# Mutating a minibinder against a DUF3006 domain

The target was a DUF3006 domain-containing protein from Bacillales.

Target sequence: MIRTGKYTVESIENDQVKLLSKEDETIAELLPVESFSFEIKEGDIVSVESNGSESGFEITLLETETNEMKSKVGDLLEKLKNKK

Starting binder sequence: NNNLFPSGLSMGEKARLLEKEVKRMIKEGISASEIIDRTLPYIEELAKHSSSLNTTARIIELILAQ

Predicted starting complex, target first:
Amino acid sequence: MIRTGKYTVESIENDQVKLLSKEDETIAELLPVESFSFEIKEGDIVSVESNGSESGFEITLLETETNEMKSKVGDLLEKLKNKK
Amino acid sequence: NNNLFPSGLSMGEKARLLEKEVKRMIKEGISASEIIDRTLPYIEELAKHSSSLNTTARIIELILAQ
């Protein structure tokens, strides 16, 4: 049973998606691409919700949060360049 | 930061190695200006890749907190 929570897509190789828990990056899960009902991409942030069984979970794309991370990094990078 | 990135690493792995190096430089008392000079090209490259954004944000936040 995959642990409920938010994950970042670390990598996608050989039709396997590696997820890292946002809460604890020592927790990694491997899921086949077929587990995703949407086109999954590296860097996506997803929510995994267990339905109480090992084979039953729902994965949703947190599109707003994914986009917010991209914007946040852009803003942080500009601040870094200006700190000199 | 010489040859910080061994070949074969994912962008996420590269970002986590850079984070470790930045933490080391801070612990050694290296100035924020010098840390920026040494790391900015790597940070810019990492920021181009979606899989490294979470770690890249943490790296920048560490430096800005100095």

All structures and binding outcomes below were computed, and none was measured.

Round 1. The binder's third helix received Leu53→Glu and Ile60→Phe. Leu53 had rested against target Lys70 and Val73, and Ile60 against target Leu76, Leu77 and Leu80. The variant was inferior by the score and was dropped. Both replacements kept those partners, and Glu53 added target Met69. A carboxylate beside nonpolar groups may have been costly, since it must shed water, but the two mutations were not separated.

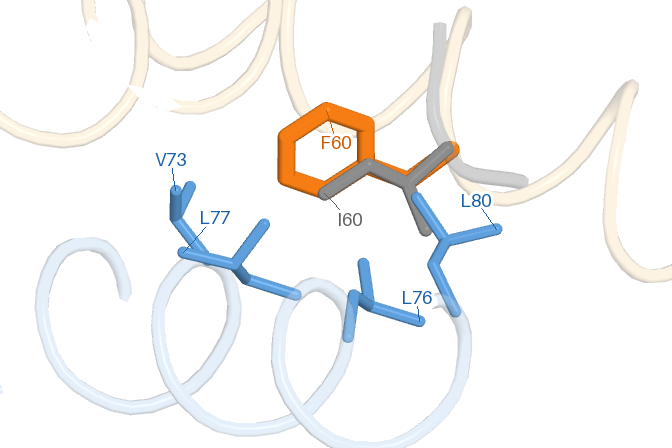
Ile60→Phe near target Val73, Leu76, Leu77 and Leu80, with the old side chain gray, the new one orange and the target blue. In every panel, a dashed line is a polar contact in that particular model; the text counts only contacts that most of the models share.

Round 2. The same positions, facing target Lys70, Val73 and the three leucines, took Leu53→Ile and Ile60→Val. The predicted effect was negative, leaving the starting design as the parent sequence. Ile53 kept its partners, but the shorter Val60 lost target Leu77, and binder Ile43 lost target Leu80. Looser hydrophobic packing was a plausible cause.

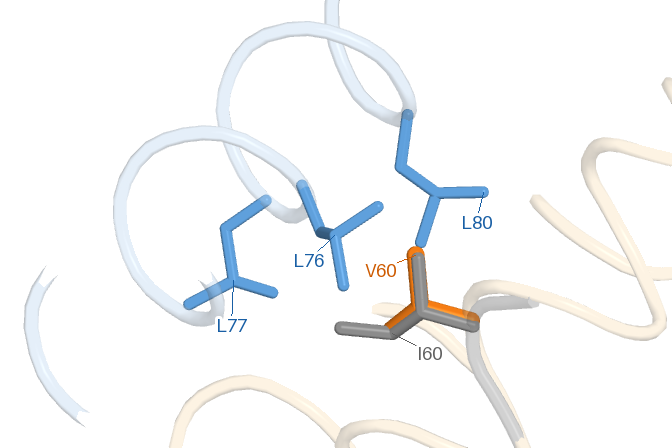
Ile60→Val near target Leu76, Leu77 and Leu80, with the old binder laid onto the new pose.

Round 3. Gly12→Ala, in the first helix, was paired with Asn54→Gln, in the third. Gly12 had grazed target Glu10, and Asn54 had only brushed target Lys22, Glu25 and Met69. The score was essentially unchanged, and neither was kept. Ala12 settled against Glu10 and the longer Gln54 hydrogen-bonded to Lys22 and Glu25, so added contacts did not guarantee a gain.

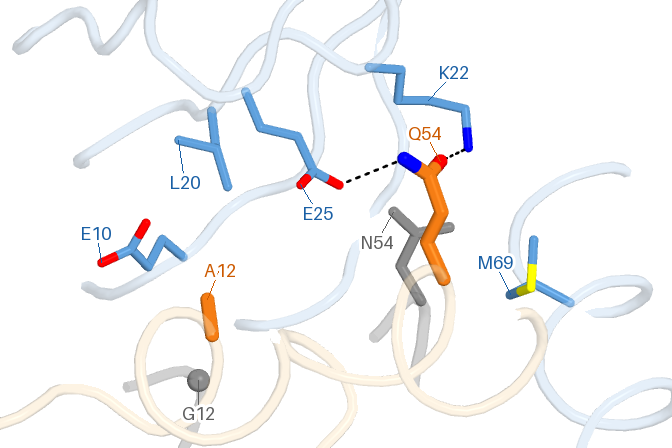
Asn54→Gln and Gly12→Ala near target Glu10, Lys22, Glu25 and Met69.

Round 4. Asn54→Gln was tried with Pro6→Lys, at a loop position with no lasting target contact. This pair was superior by the score and entered the parent sequence. Gln54 again bonded to target Lys22 and Glu25, as suits an amide that both donates and accepts hydrogen bonds. Lys6 found no steady partner, so the contacts did not explain the difference from round 3.

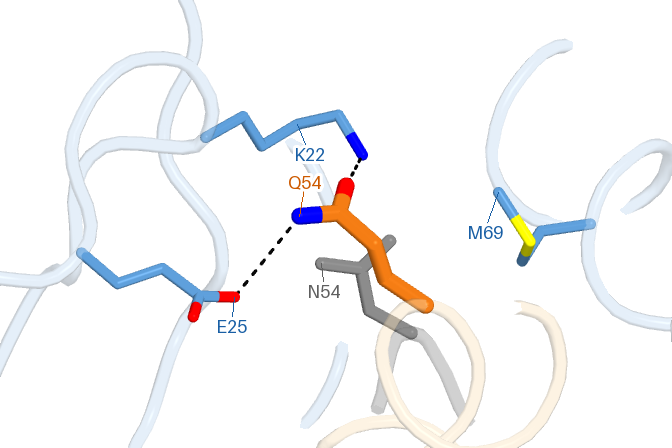
Asn54→Gln near target Lys22, Glu25 and Met69.

Round 5. Leu40→Val shortened a second-helix residue lying against target Lys81, while Gln54→Val replaced the amide bonded to target Lys22 and Glu25. By the score the result was inferior, and it was discarded. Val40 touched target Leu80 instead, and Val54 met target Met69. The lost hydrogen bonds probably contributed, as might a new approach of binder Glu19 to the like-charged Glu25.

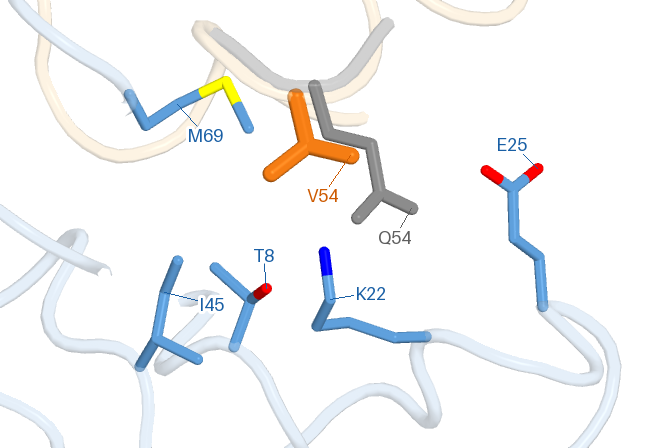
Gln54→Val near target Lys22, Glu25 and Met69.

Round 6. Gly12→Pro, beside target Glu10, accompanied Ile60→Phe, on the target's three leucines. The predicted effect was neutral, and the parent sequence stayed. Pro12 touched target Ser11, binder Ser10 lost its hydrogen bond to Glu10, and Phe60 retained all three leucines. The ring seemed tolerable, which cast more suspicion on Glu53 in round 1.

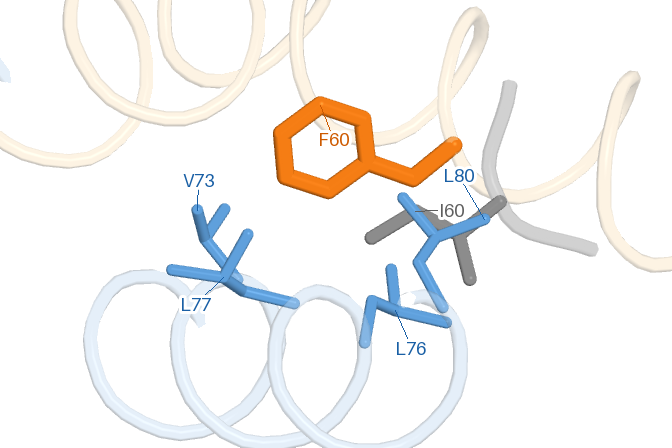
Ile60→Phe near target Val73, Leu76, Leu77 and Leu80.

Round 7. Ser33→Lys altered a second-helix residue that had no stable partner on the target. The score hardly moved, and serine was retained. Lysine found no partner either, presumably leaving its charge in solvent.

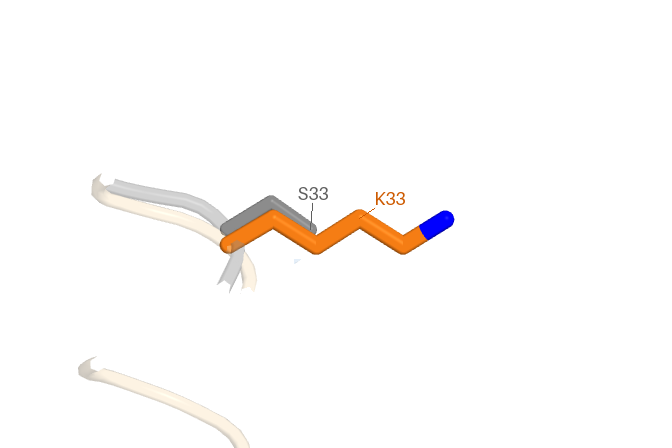
Ser33→Lys, with no target residue close enough to be drawn.

Round 8. Ser10→Val replaced a loop residue hydrogen-bonded to target Glu10. In the second helix, Glu44→Met replaced one that lay against target Leu77 and formed a salt bridge with target Lys81. The predicted effect was positive, and both joined the parent sequence. The polar bonds disappeared, but Val10 still touched Glu10, and Met44 both its neighbours. Nonpolar contact may have compensated, since long charged side chains also offer hydrocarbon stems.

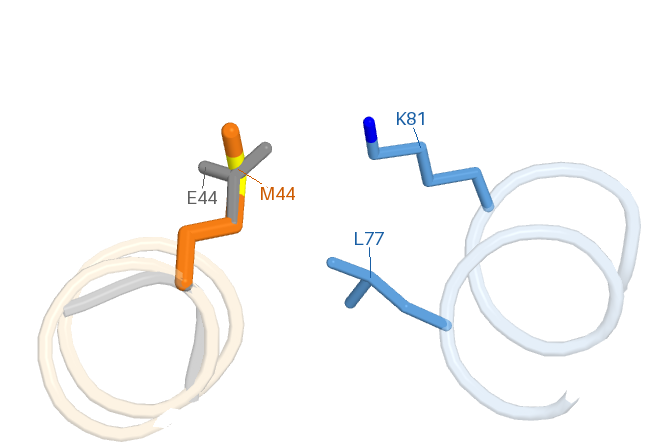
Glu44→Met near target Leu77 and Lys81.

Round 9. Ser50→Gln and Leu53→Val changed third-helix residues that touched, respectively, target Gly43 and target Met69, Lys70 and Val73. The variant was far inferior by the score and was set aside. Gln50 met Lys70 instead, Val53 held only Met69, and binder Gln54 exchanged its bond to target Glu25 for one to target Thr8. Extra bulk at position 50 may have displaced this end of the helix.

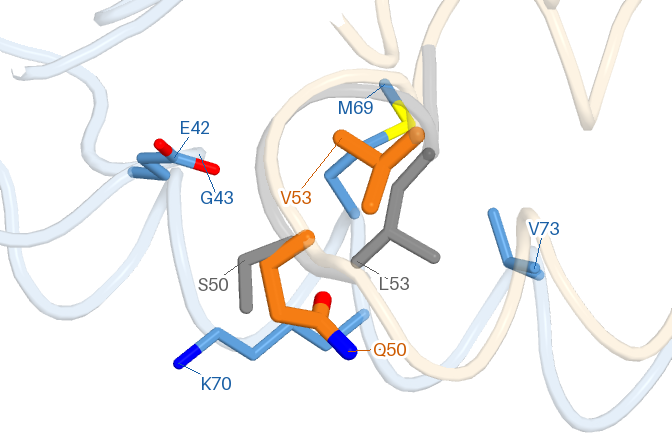
Leu53→Val and Ser50→Gln near target Gly43, Met69, Lys70 and Val73.

Round 10. Glu13→Pro removed a first-helix charge close to the like-charged target Glu10, and Ala32→Ile enlarged a second-helix residue that skimmed target Lys83. A strongly negative predicted effect ruled the pair out. Ile32 leaned on Lys83, but Pro13 scarcely reached Glu10, and binder Val10 lost it. Proline lacks a backbone NH and may have distorted the helix, although crowding by Ile32 was also possible.

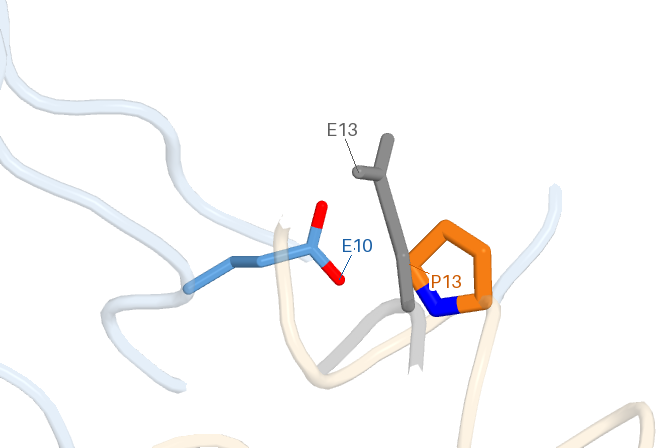
Glu13→Pro near target Glu10.

Round 11. Ile60→Val, on the three target leucines, was combined with Leu64→Phe, whose leucine had touched target Lys79, Leu80 and Lys83. The variant scored level with the parent sequence and did not replace it. Val60 again lost Leu77, while Phe64 added Leu76 and binder Ala47 reached Leu77. These gains may have offset the smaller valine.

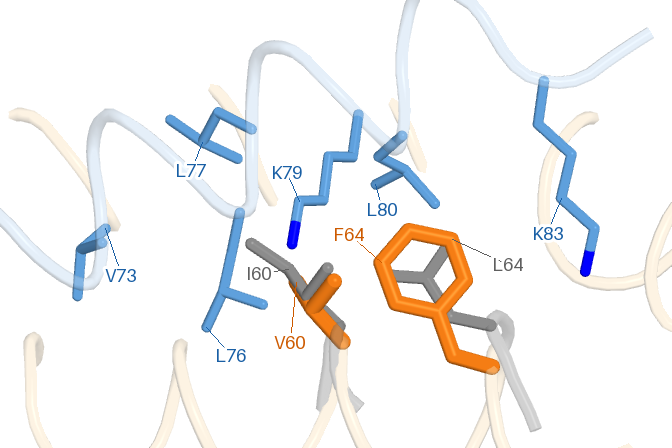
Leu64→Phe and Ile60→Val near target Leu76, Leu77, Lys79, Leu80 and Lys83.

Round 12. Met44→Glu restored the original residue against target Leu77 and Lys81. The predicted effect was negligible, so methionine remained. The salt bridge to Lys81 returned without evident benefit. Because this reversal isolated position 44, it suggested that Val10 had supplied most of the gain in round 8.

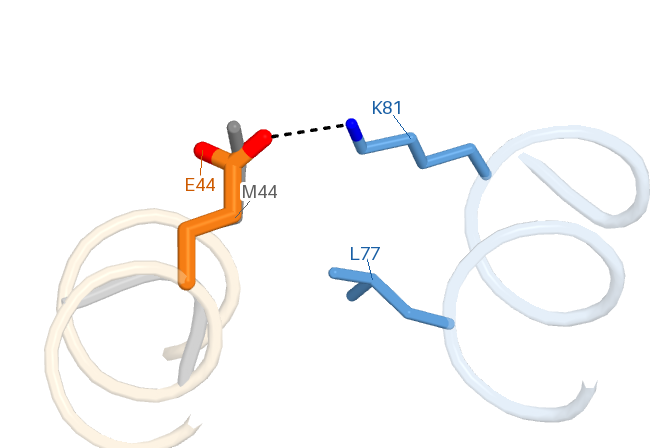
Met44→Glu near target Leu77 and Lys81.

Round 13. Ser50→Gly removed the side chain that had rested on target Gly43. The mutant proved superior by the score and became the parent sequence. Gly50 made only glancing contact with target Thr8, Glu42 and Gly43, but binder Ser51 gained a hydrogen bond to Glu42, and binder Gln54 reached target Met69. Less bulk probably let these neighbours settle closer, consistent with round 9.

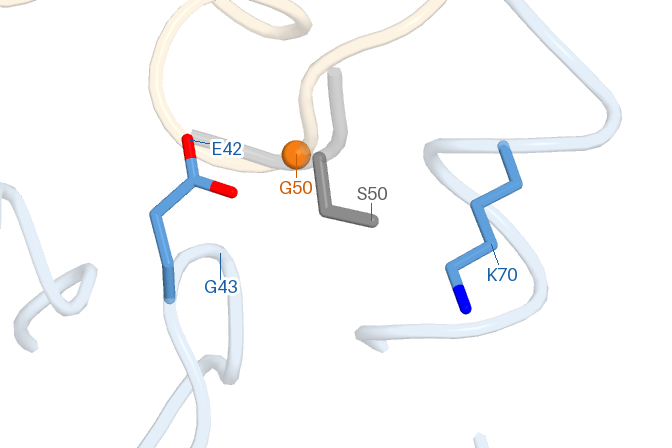
Ser50→Gly near target Glu42, Gly43 and Lys70.

Round 14. Leu40→Lys put a charge where leucine now touched target Leu80. There was no appreciable change in the score, and leucine stayed. Lys40 had no steady partner, and binder Met44 lost target Leu77 and Lys81, suggesting that this edge of the interface contributed little.

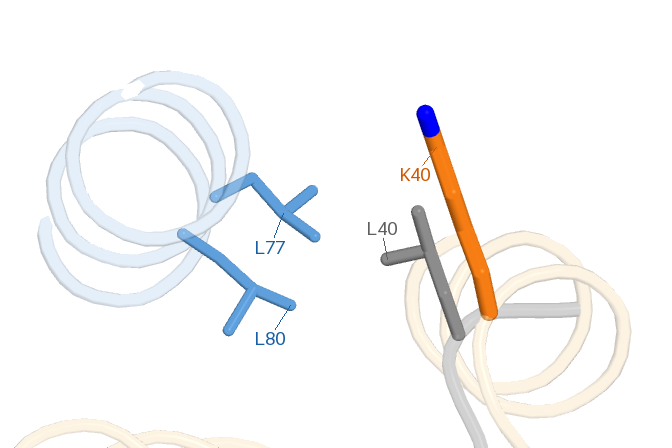
Leu40→Lys near target Leu77 and Leu80.

Round 15. Leu40→Phe, beside target Leu80, came with Ser51→Met, whose third-helix serine had touched target Glu10 and hydrogen-bonded to target Glu42. The predicted effect was sharply negative, and neither was adopted. Phe40 added target Lys81, but Met51 kept only nonpolar contact with Glu42, and binder Val10 lost Glu10. A long nonpolar side chain probably fitted poorly between two acids, though Phe40 could have shared responsibility.

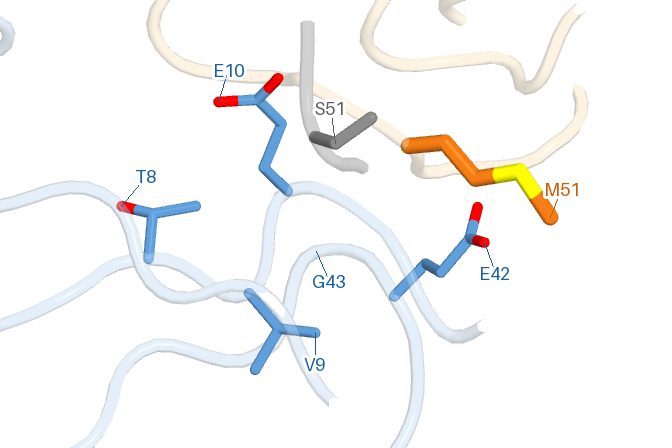
Ser51→Met near target Glu10, Glu42 and Gly43.

Round 16. Val10→Thr added a hydroxyl beside target Glu10, and Leu53→Ala trimmed the residue covering target Met69, Lys70 and Val73. The score was about equal, so the parent sequence stood. Ala53 kept only Met69, but Thr10 hydrogen-bonded to Glu10 and binder Glu13 formed a salt bridge with target Lys18. Either these bonds compensated, or leucine mattered less than its contacts implied.

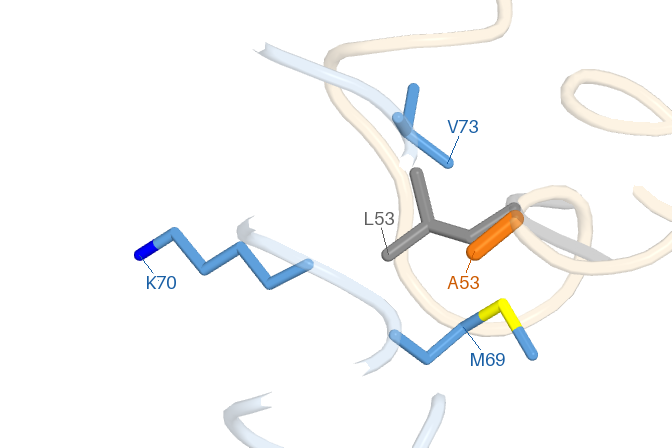
Leu53→Ala near target Met69, Lys70 and Val73.

Round 17. Ala32→Val and Ala47→Leu enlarged two second-helix residues, the first just reaching target Lys83, the second target Val73 and Leu77. The design was markedly inferior by the score and was abandoned. Both packed more fully, yet binder Val10 and Arg16 lost target Glu10. Added bulk may have shifted the binder, sacrificing a salt bridge elsewhere.

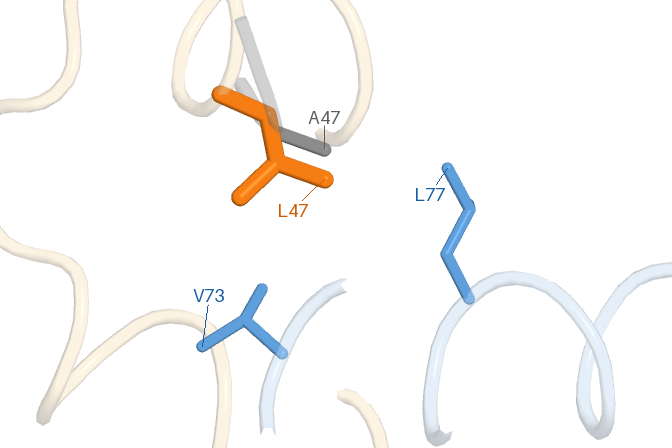
Ala47→Leu near target Val73 and Leu77.

Round 18. Arg16→Ser, in the first helix, and Glu61→Tyr, in the third, replaced residues salt-bridged to target Glu10 and Lys72, respectively. The predicted effect was large and negative, and the parent sequence was kept. Ser16 had no lasting partner, while Tyr61 lay against Lys72 and target Leu76. Packing apparently could not replace the two charge pairs, whose separate contributions remained unknown.

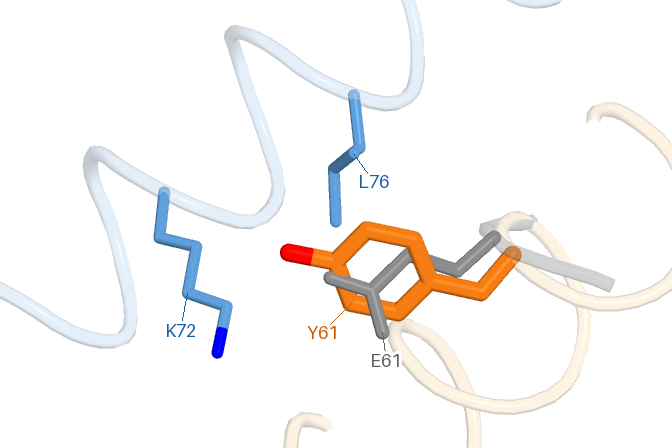
Glu61→Tyr near target Lys72 and Leu76.

Round 19. Arg16→Gln neutralized the partner of target Glu10, and Ile43→Val shortened a second-helix residue on target Leu80. By the score this variant was far inferior, and it was not kept. Gln16 touched target Glu25 instead, Val43 hardly reached Leu80, and binder Ser51 lost its bond to target Glu42. Weaker packing may have contributed, but the lost Arg16 salt bridge was shared with rounds 17 and 18.

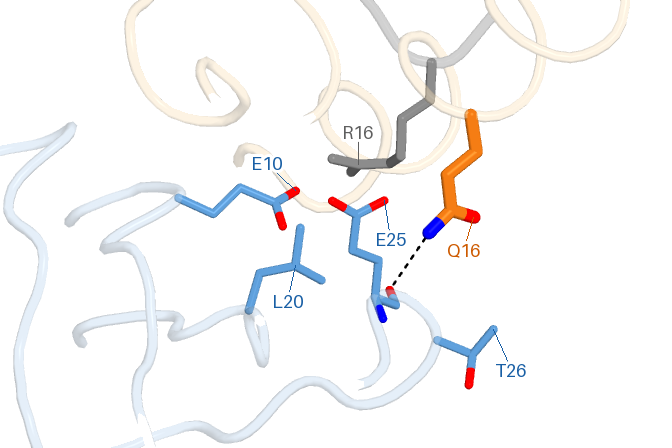
Arg16→Gln near target Glu10, Leu20, Glu25 and Thr26.

The best design came from round 13 and carried Pro6→Lys, Ser10→Val, Glu44→Met, Ser50→Gly and Asn54→Gln. It was far superior to the start by the score, with a confidently predicted interface.

Final binder sequence: NNNLFKSGLVMGEKARLLEKEVKRMIKEGISASEIIDRTLPYIMELAKHGSSLQTTARIIELILAQ

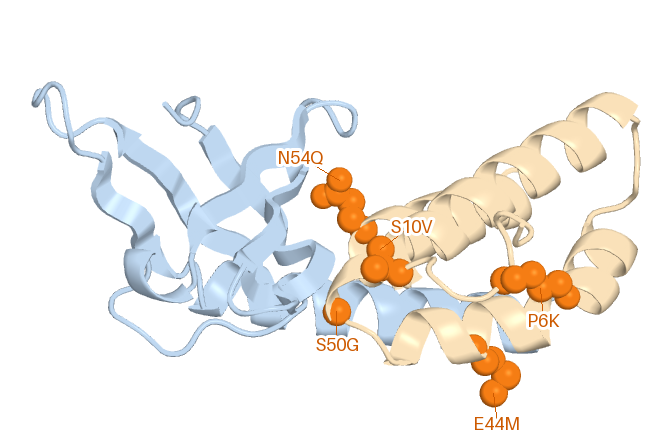
The final complex, with the target pale blue, the binder pale orange and side chains that differ from the start as orange spheres.

For this target, the predictions favored covering the helical patch of Leu76, Leu77 and Leu80 with sizeable hydrophobic side chains, supplied by binder Ile36, Ile43, Ile60, Ile63 and Leu64. Binder Leu53 extended that cover toward target Val73, although alanine was tolerated in one pairing. Binder positions 33, 40 and 44 accepted charged residues.

Around the patch, the predictions favored complementary polar groups on the binder: Arg16 for target Glu10, Arg58 for target Glu25, Glu61 for target Lys72, Gln54 for target Lys22 and Glu25, and Ser51 for target Glu42. They also favored valine or possibly threonine at binder position 10, and glycine at 50. The features to avoid, all inferred from paired mutations, were loss of the Arg16 salt bridge, proline at 13, added bulk at 32, 47, 50 or 51, and shorter hydrophobic side chains without compensating contacts.